# Substitutions in an antibody Fv against nucleoid-associated protein WIGBR5260

The starting design was an antibody Fv directed at nucleoid-associated protein WIGBR5260 from Wigglesworthia glossinidia brevipalpis. Its heavy chain (HC) and light chain (LC) are each numbered sequentially.

Target: MNKLMKQAQKIQEKMKLIQEEISKLEAIGESGAGLVKIKLNGSRYCNYVKIDNSLLKDKEMLEDLIVAAFNDAIRRISEIQQEKIASVSSSIQIPEGFKMPF

Starting design: VH: QVQLVQSGAEVKKPGASVKVSCKASGYTIAEYKTNWMRQAPGQGLEWMGWINPSRGRITYADKFQGRVTFTLDTSISTAYMELSRLRSDDTAVYYCARGGKLGSIDYALAIWGQGTLVTVSS VL: DVVMTQSPLSLPVTLGQPASISCRSSQSLLLKPGINLLHWYLQKPGQSPQLLIYEASNRASGVPDRFSGSGSGTDFTLKISRVEAEDVGVYYCMQSFGGRYTFGQGTKLEIK

This is the structural model for those sequences.
Amino acid sequence: MNKLMKQAQKIQEKMKLIQEEISKLEAIGESGAGLVKIKLNGSRYCNYVKIDNSLLKDKEMLEDLIVAAFNDAIRRISEIQQEKIASVSSSIQIPEGFKMPF
Amino acid sequence: QVQLVQSGAEVKKPGASVKVSCKASGYTIAEYKTNWMRQAPGQGLEWMGWINPSRGRITYADKFQGRVTFTLDTSISTAYMELSRLRSDDTAVYYCARGGKLGSIDYALAIWGQGTLVTVSS
Amino acid sequence: DVVMTQSPLSLPVTLGQPASISCRSSQSLLLKPGINLLHWYLQKPGQSPQLLIYEASNRASGVPDRFSGSGSGTDFTLKISRVEAEDVGVYYCMQSFGGRYTFGQGTKLEIK
């Protein structure tokens, strides 16, 4: 009984550390061949927006490109997170039925 | 084949409304803006506006503001233009065209419908 | 409101000769170096318009290389190096900057 509880505690602590590492991952999304760049972290916070000055004259294009850059950043951060999870999962034997928090 | 097929010619009386359909095939209509133009007999092309399927954003040319309505039904890949309170000088061929792909800077009108003649006469 | 002015409005040309059409914008169409939001269309008799040139200088798919576009900012030119019978029709420039599009008046090209 004590051995199973200690094993469960170690897995839980490891999962918490992985979750914290994943939340710190970053990705840059782009649109319009680099006219808009947006950086998100693993918690989906936007840390950075860069807009080419040329877009300041075209509000419609700017709005369309901002949406596209955000969606690109979300796609990229999701891919990086999945790769990280897959790498960690393949190096750790996770008991059947254990629920991943992410 | 990428194409836009419009509804047939219409004859209307002054004060009526007309609704022209534009059915897209060979591409996903929700990924592109759809533009509307018209051309009166013997005259040049006139831009009427566009509908952006992202959140249903619409821009109407000032001349048509208050008389024209654009709608989009993505389930049947069809855009619509309705012009109300018709006058004889609304007699024209009406065109739809595929605008730029959302998220790009390509704003040229690469694909055009065949045109719909609307005749307004008493 | 961006005004597009074409010149000439009527262009009679002898077969095999060059043709040149000017389009002037009331404000700059330059988005960034090398990218101008100016497009050219041909409307052949009885047909819908078709895209010839996009972004001032790029030929659309299937457009013969005798068609070329040039210019930047406010002044643009469409050239046909050797006019053929199939080139008859009305040529339009169109600006796409600023979310509100406008066409030039059109240039009617005819064979003399």
């Amino acid at each position: 009984m004590n051995k199973l509880m200690k094993q469960a505690q170690k897995i839980q602590e490891k999962m918490k550390l992985i979750q914290e590492e994943i939340s710190k991952l970053e990705a840059i999304g782009e649109s319009g061949a680099g006219l808009v760049k947006i950086k998100l972290n693993g918690s989906r916070y936007c840390n950075y927006v860069k807009i080419d000055n040329s877009l300041l004259k075209d509000k419609e294009m700017l709005e369309d490109l901002i949406v596209a850059a955000f969606n690109d950043a979300i796609r990229r951060i999701s891919e990086i997170q999945q790769e990280k999870i897959a790498s960690v999962s393949s190096s750790i034997q996770i008991p059947e039925g254990f629920k991943m928090p992410f | 084949q990428v194409q836009l097929v419009q509804s047939g010619a219409e004859v209307k009386k002054p004060g009526a409304s007309v609704k022209v359909s534009c059915k897209a095939s060979g591409y996903t209509i929700a990924e592109y803006k759809t533009n509307w133009m018209r051309q009166a007999p013997g005259q040049g092309l006139e831009w009427m506006g566009w509908i952006n399927p992202s959140r249903g954003r619409i821009t109407y040319a000032d001349k048509f503001q208050g008389r024209v309505t654009f709608t989009l039904d993505t389930s049947i890949s069809t855009a619509y233009m309705e012009l109300s309170r018709l006058r004889s000088d609304d007699t024209a061929v009406y065109y739809c065209a595929r605008g730029g792909k959302l998220g790009s800077i390509d704003y040229a009108l690469a694909i055009w419908g065949q045109g719909t003649l609307v005749t307004v006469s008493s | 409101d961006v005004v597009m002015t074409q010149s000439p409005l009527s262009l009679p040309v002898t077969l095999g000769q060059p043709a040149s059409i000017s389009c002037r914008s009331s404000q700059s169409l330059l988005l960034k170096p090398g990218i101008n939001l100016l497009h050219w269309y041909l409307q052949k008799p009885g047909q819908s318009p078709q895209l010839l040139i996009y972004e001032a200088s790029n030929r659309a798919s299937g457009v013969p290389d005798r068609f070329s576009g040039s210019g930047s900012g406010t002044d643009f030119t469409l050239k046909i190096s050797r006019v053929e019978a199939e080139d008859v029709g009305v040529y339009y420039c169109m600006q796409s900057f600023g979310g509100r599009y406008t066409f030039g008046q059109g240039t009617k090209l005819e064979i003399k």

All structures and effects on binding were computed predictions, not measurements.

The Fv sat against a largely helical, acidic surface. HC Lys33 and Arg57 formed salt bridges with target Glu60 and Asp64, HC Asn52 hydrogen-bonded to both, and HC Trp50 rested against Glu60. HC Ile105 and Tyr107 joined LC Leu31 and Leu37 around target Met61, while LC Phe97 and Gly98 met target Asp58. Each trial modified the best design so far, called the parent.

## Trial 1: HC S104D

For this binder, HC S104D was predicted to be binding-neutral. Serine and aspartate at this CDR-H3 position both only grazed target Leu65, and the new charge found no partner. HC Ile105 gained contact with target Leu35, but the parent was retained.

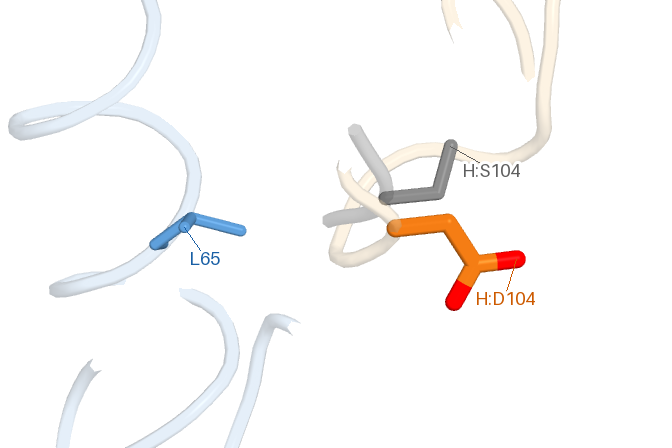
HC S104D near target Leu65, with the old side chain gray, the new one orange and the target blue. Each close-up shows one of several predicted models, with close polar atoms joined by dashes; the discussion ignores those that don't recur across predictions.

## Trial 2: LC S96G

The LC S96G variant was computed to bind about as tightly as the parent and was set aside. Both residues sat in CDR-L3 at the fringe of target Asp58, suggesting that the serine hydroxyl contributed little.

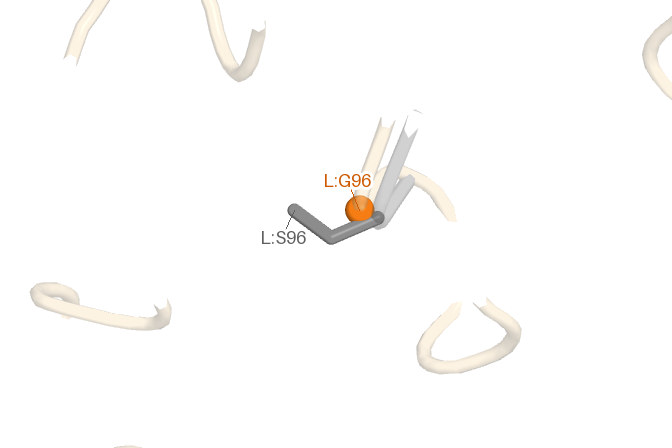
Close-up of LC S96G.

## Trial 3: LC F97L

With LC F97L, predicted affinity was maintained. Phenylalanine had lain against target Lys57 and Asp58, which the smaller leucine scarcely reached. That aromatic packing seemed dispensable, though the parent stayed unchanged.

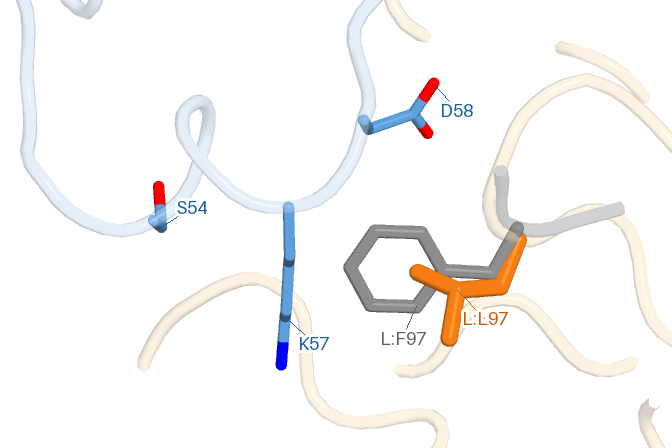
LC F97L with target Ser54, Lys57 and Asp58.

## Trial 4: LC G98R

Swapping in LC G98R was predicted to leave an equally good binder. The hydrogen bond to target Asp58 survived, as it used the binder's backbone. Arginine added packing against target Lys57 but brought like charges together. HC Lys33 lost its bridge to target Glu60, and HC Tyr107 its hydrogen bond to target Asp64. Gains and losses may have cancelled, and glycine stayed.

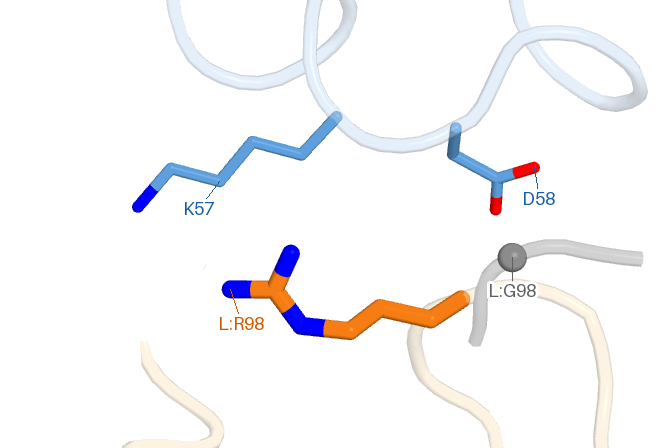
LC G98R with target Lys57 and Asp58.

## Trial 5: LC G99R

The binder with LC G99R was expected to bind less avidly than the parent. Glycine had lightly touched target Asp58 and Glu60, and the variant could not be placed reliably. Despite the nearby acids, this turn of CDR-L3 may have needed glycine's smallness or flexibility.

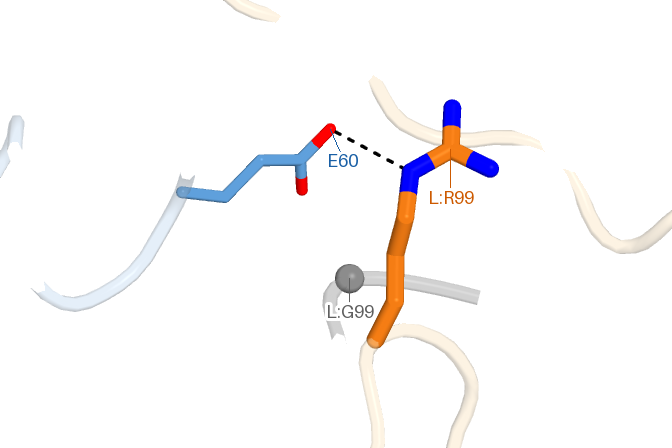
LC G99R with target Glu60.

## Trial 6: HC G103V

When HC G103V was modeled, the complex was about as stable as before. Glycine had skimmed the target, whereas valine packed against target Ala68 and made a backbone-to-backbone hydrogen bond with target Gly32. HC Arg55 also engaged target Glu63, but HC Lys33 lost its bridge to target Glu60, perhaps offsetting these gains. Valine was not kept.

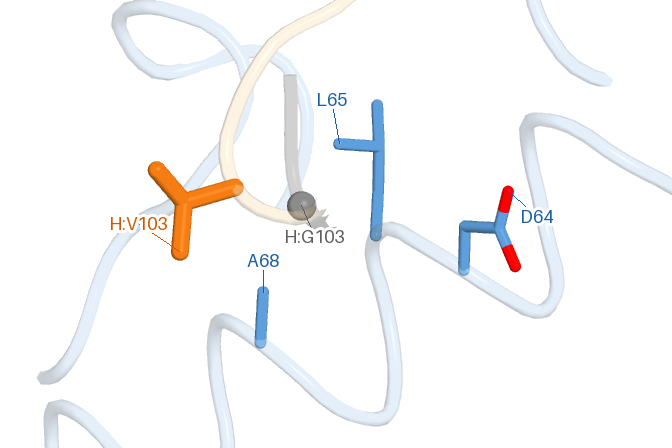
HC G103V with target Asp64, Leu65 and Ala68.

## Trial 7: LC K32F

LC K32F was predicted to hinder binding. This CDR-L1 lysine had only brushed target Leu35, and the variant had no dependable binding pose. The contacts left the loss unexplained, though an aromatic ring may have suited this site less than a flexible, charged chain.

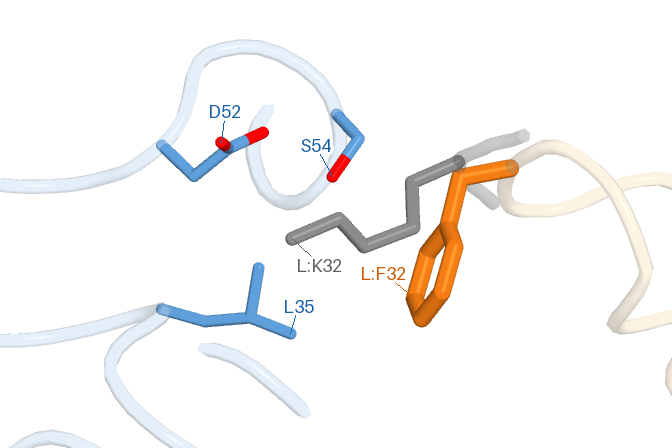
LC K32F with target Leu35, Asp52 and Ser54.

## Trial 8: HC R57K

The HC R57K variant was computed to bind more tightly and became the parent. In CDR-H2, arginine had bridged target Glu60 and Asp64, whereas lysine bridged Glu60 and Glu63. Nearby HC Arg55 gained packing and a salt bridge with target Glu63, and LC Leu30 gained a backbone hydrogen bond to target Lys57. The slimmer cation may have let two positive side chains share the acidic helix more comfortably.

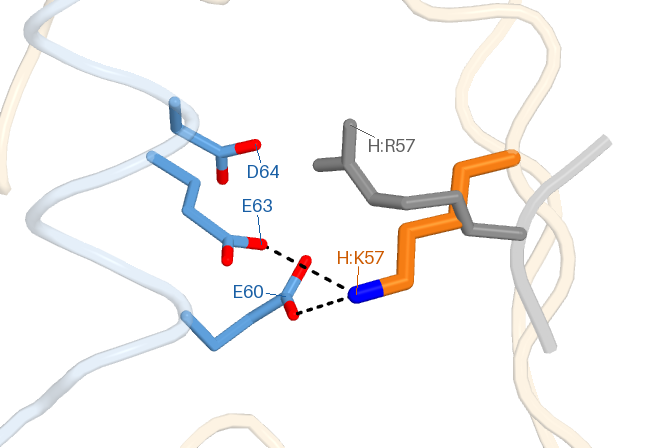
HC R57K with target Glu60, Glu63 and Asp64.

## Trial 9: LC L31R

With LC L31R, predicted affinity worsened. In the parent, leucine packed against target Ser54 and Met61 and made a backbone hydrogen bond to target Lys57. Arginine kept that packing, reached target Leu55 and formed a salt bridge with target Asp58. However, LC Leu30 lost its hydrogen bond, LC Leu37 left target Met61, and LC Phe97 left target Asp58. The new bridge apparently did not repay the disturbance to its neighbors.

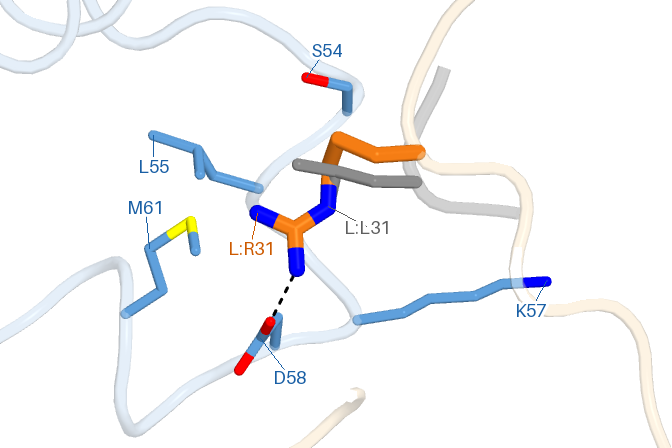
LC L31R with target Ser54, Leu55, Lys57, Asp58 and Met61.

## Trial 10: LC S96T

Swapping in LC S96T gave a stronger predicted binder, which became the parent. Threonine, like serine, hardly touched target Asp58, so the contacts did not explain the gain. Its branched side chain may have steadied CDR-L3 in a way that neither serine nor glycine did.

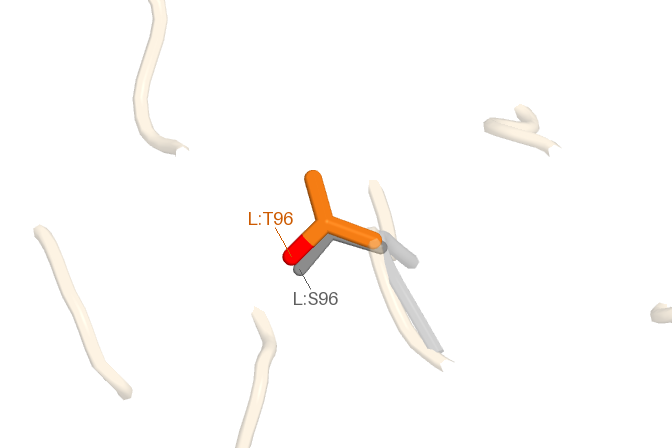
Close-up of LC S96T.

## Trial 11: LC L30Q

The binder with LC L30Q was expected to bind about as avidly as the parent, which was retained. Both residues hydrogen-bonded to target Lys57 through their backbone, probably making the side chain less important.

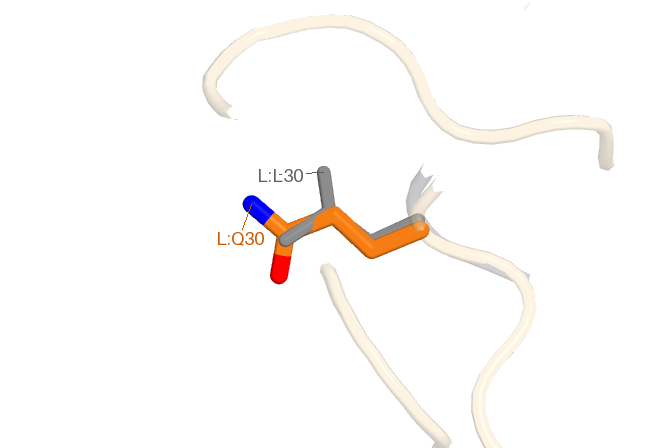
Close-up of LC L30Q.

## Trial 12: HC R55M

When HC R55M was modeled, the complex was destabilized. Arginine had bridged target Glu60, Glu63 and Asp64 while lying against Glu63, Asp64 and Val67. Methionine held no lasting contact. HC Lys33 also lost its bridge to target Asp64, and several neighboring contacts rearranged. Removing a positive charge from among three carboxylates was the likely cost.

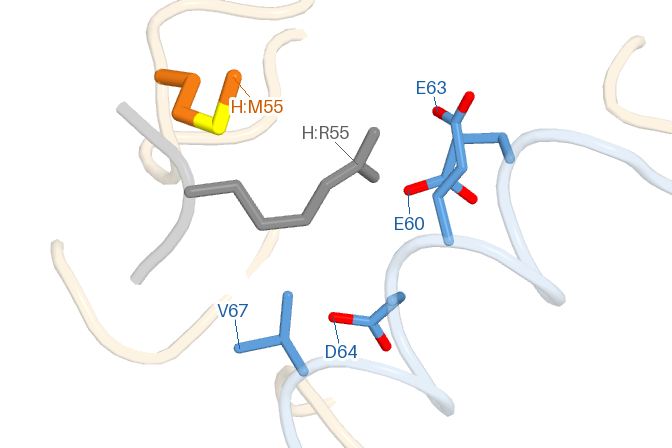
HC R55M with target Glu60, Glu63, Asp64 and Val67.

## Trial 13: LC L31N

LC L31N was predicted to hinder binding severely. Where leucine had nestled against target Ser54 and Met61, the variant yielded no trustworthy pose. Polar asparagine was probably a poor replacement in the hydrophobic cluster around that methionine.

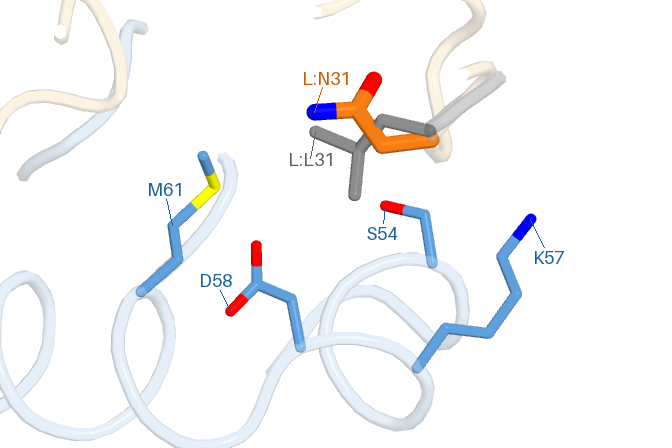
LC L31N laid onto the earlier design's pose, with target Ser54, Lys57, Asp58 and Met61.

## Trial 14: LC K32R

The LC K32R variant was computed to bind about as tightly as the parent and was not adopted. By this stage lysine formed a salt bridge with target Asp52. Arginine preserved it and added packing against target Leu35 and Ser54. Together with the phenylalanine result, this suggested that charge mattered more here than extra surface.

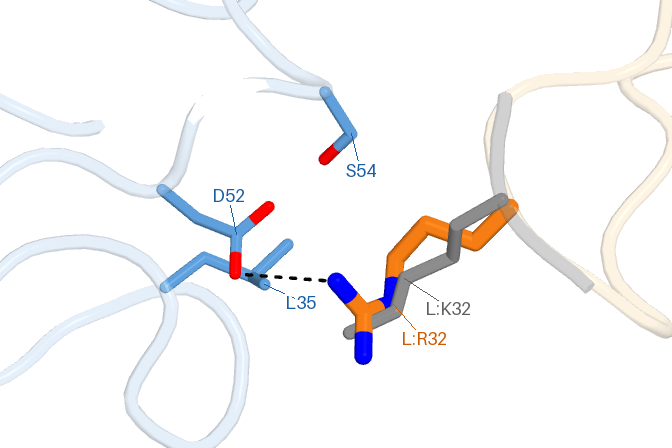
LC K32R with target Leu35, Asp52 and Ser54.

## Trial 15: HC K33H

With HC K33H, predicted affinity fell. The salt bridge from this CDR-H1 position to target Asp64 became a hydrogen bond. HC Lys57 also lost its bridge to target Glu63, and LC Leu37 its packing against target Met61. Histidine, shorter and mostly uncharged at neutral pH, presumably complemented the aspartate less well.

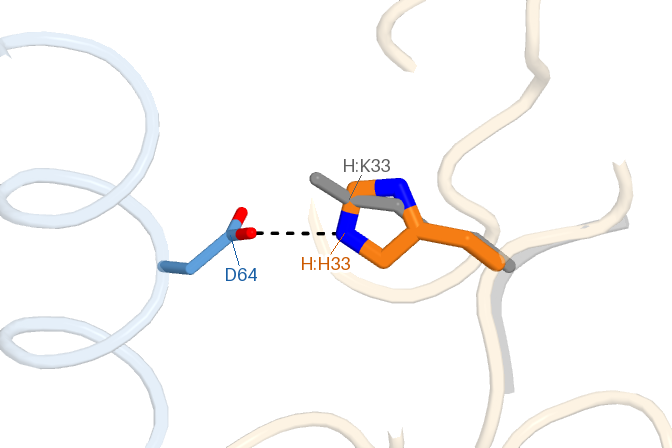
HC K33H with target Asp64.

## Trial 16: HC S54Q

Swapping in HC S54Q was predicted to strengthen binding, and it was carried forward. Serine had grazed target Val67, and the longer glutamine also brushed target Asn71, while HC Lys57 lost its bridge to target Glu63. Extra reach along the helix may have helped, but such faint contacts did not clearly explain the gain.

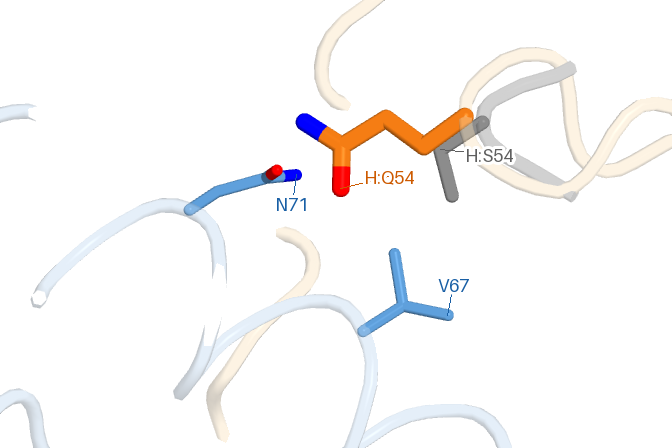
HC S54Q with target Val67 and Asn71.

## Trial 17: HC S104M

The binder with HC S104M was expected to bind about as avidly as the parent, so serine stayed. Methionine, like serine and aspartate, made only glancing contact with target Leu65, suggesting a peripheral position tolerant of varied chemistry.

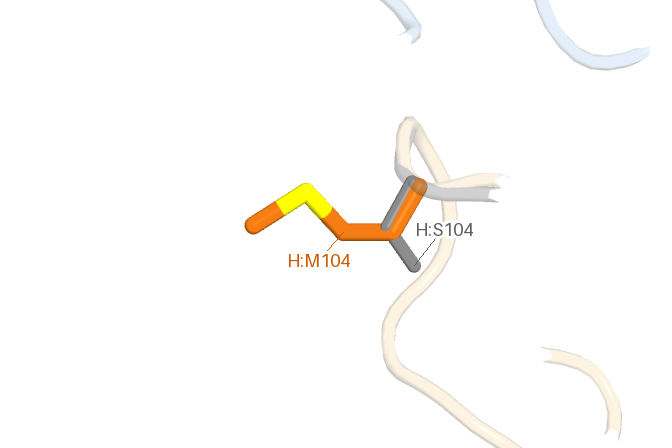
Close-up of HC S104M.

## Trial 18: LC L31I

When LC L31I was modeled, the complex was greatly destabilized. Isoleucine packed against target Ser54 and made a backbone hydrogen bond to it, but no longer reached target Met61. The backbone bonds from LC positions 30 and 31 to target Lys57 both disappeared. Isoleucine is also hydrophobic but branches closer to the backbone, so leucine's shape appeared to matter.

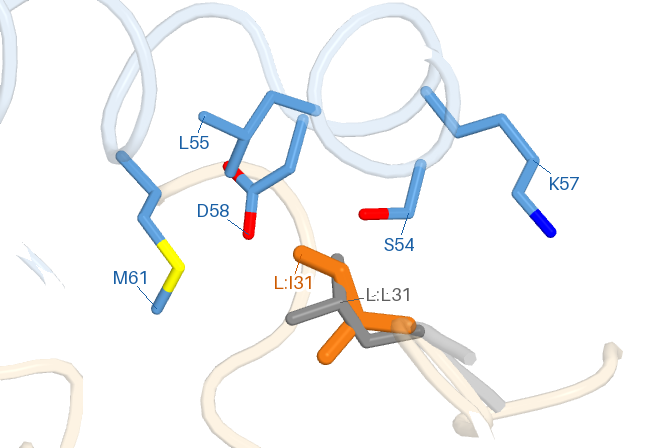
LC L31I with target Ser54, Leu55, Lys57, Asp58 and Met61.

## The final design

The best design combined HC S54Q/R57K with LC S96T. It was predicted to bind far better than the start, with moderate confidence in the modeled interface.

Final design: VH: QVQLVQSGAEVKKPGASVKVSCKASGYTIAEYKTNWMRQAPGQGLEWMGWINPQRGKITYADKFQGRVTFTLDTSISTAYMELSRLRSDDTAVYYCARGGKLGSIDYALAIWGQGTLVTVSS VL: DVVMTQSPLSLPVTLGQPASISCRSSQSLLLKPGINLLHWYLQKPGQSPQLLIYEASNRASGVPDRFSGSGSGTDFTLKISRVEAEDVGVYYCMQTFGGRYTFGQGTKLEIK

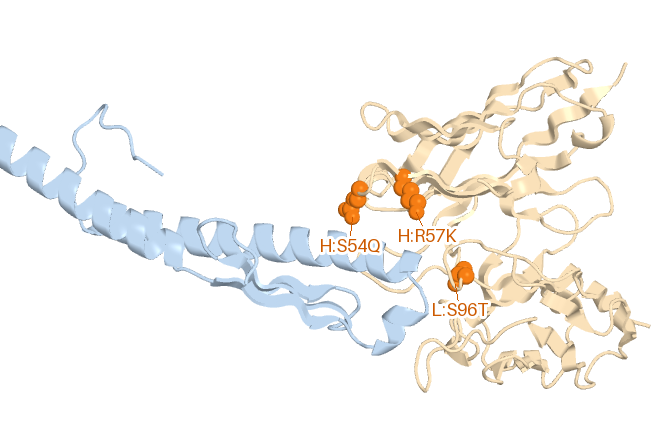
The final complex, with the target pale blue, the binder pale orange, and the HC S54Q/R57K and LC S96T side chains as orange spheres.

## What this target wants from a binder

The predictions favored positive side chains facing target Glu60, Glu63 and Asp64: lysine at HC 33, arginine at HC 55 and lysine rather than arginine at HC 57. HC Trp50 and Asn52 supported this patch but were never varied. Either lysine or arginine suited LC 32, opposite target Asp52.

They also favored hydrophobic packing around target Met61, supplied by HC Ile105 and Tyr107 and LC Leu31 and Leu37. Of these, only LC 31 was varied, and it strongly preferred leucine. Glutamine at HC 54 and threonine at LC 96 were favored despite little direct contact, while HC 103 and 104 and LC 30, 97 and 98 tolerated the replacements tried.

The predictions argued against removing the charge at HC 33, HC 55 or LC 32, putting arginine in place of LC Gly99, or replacing LC Leu31, even with its isomer.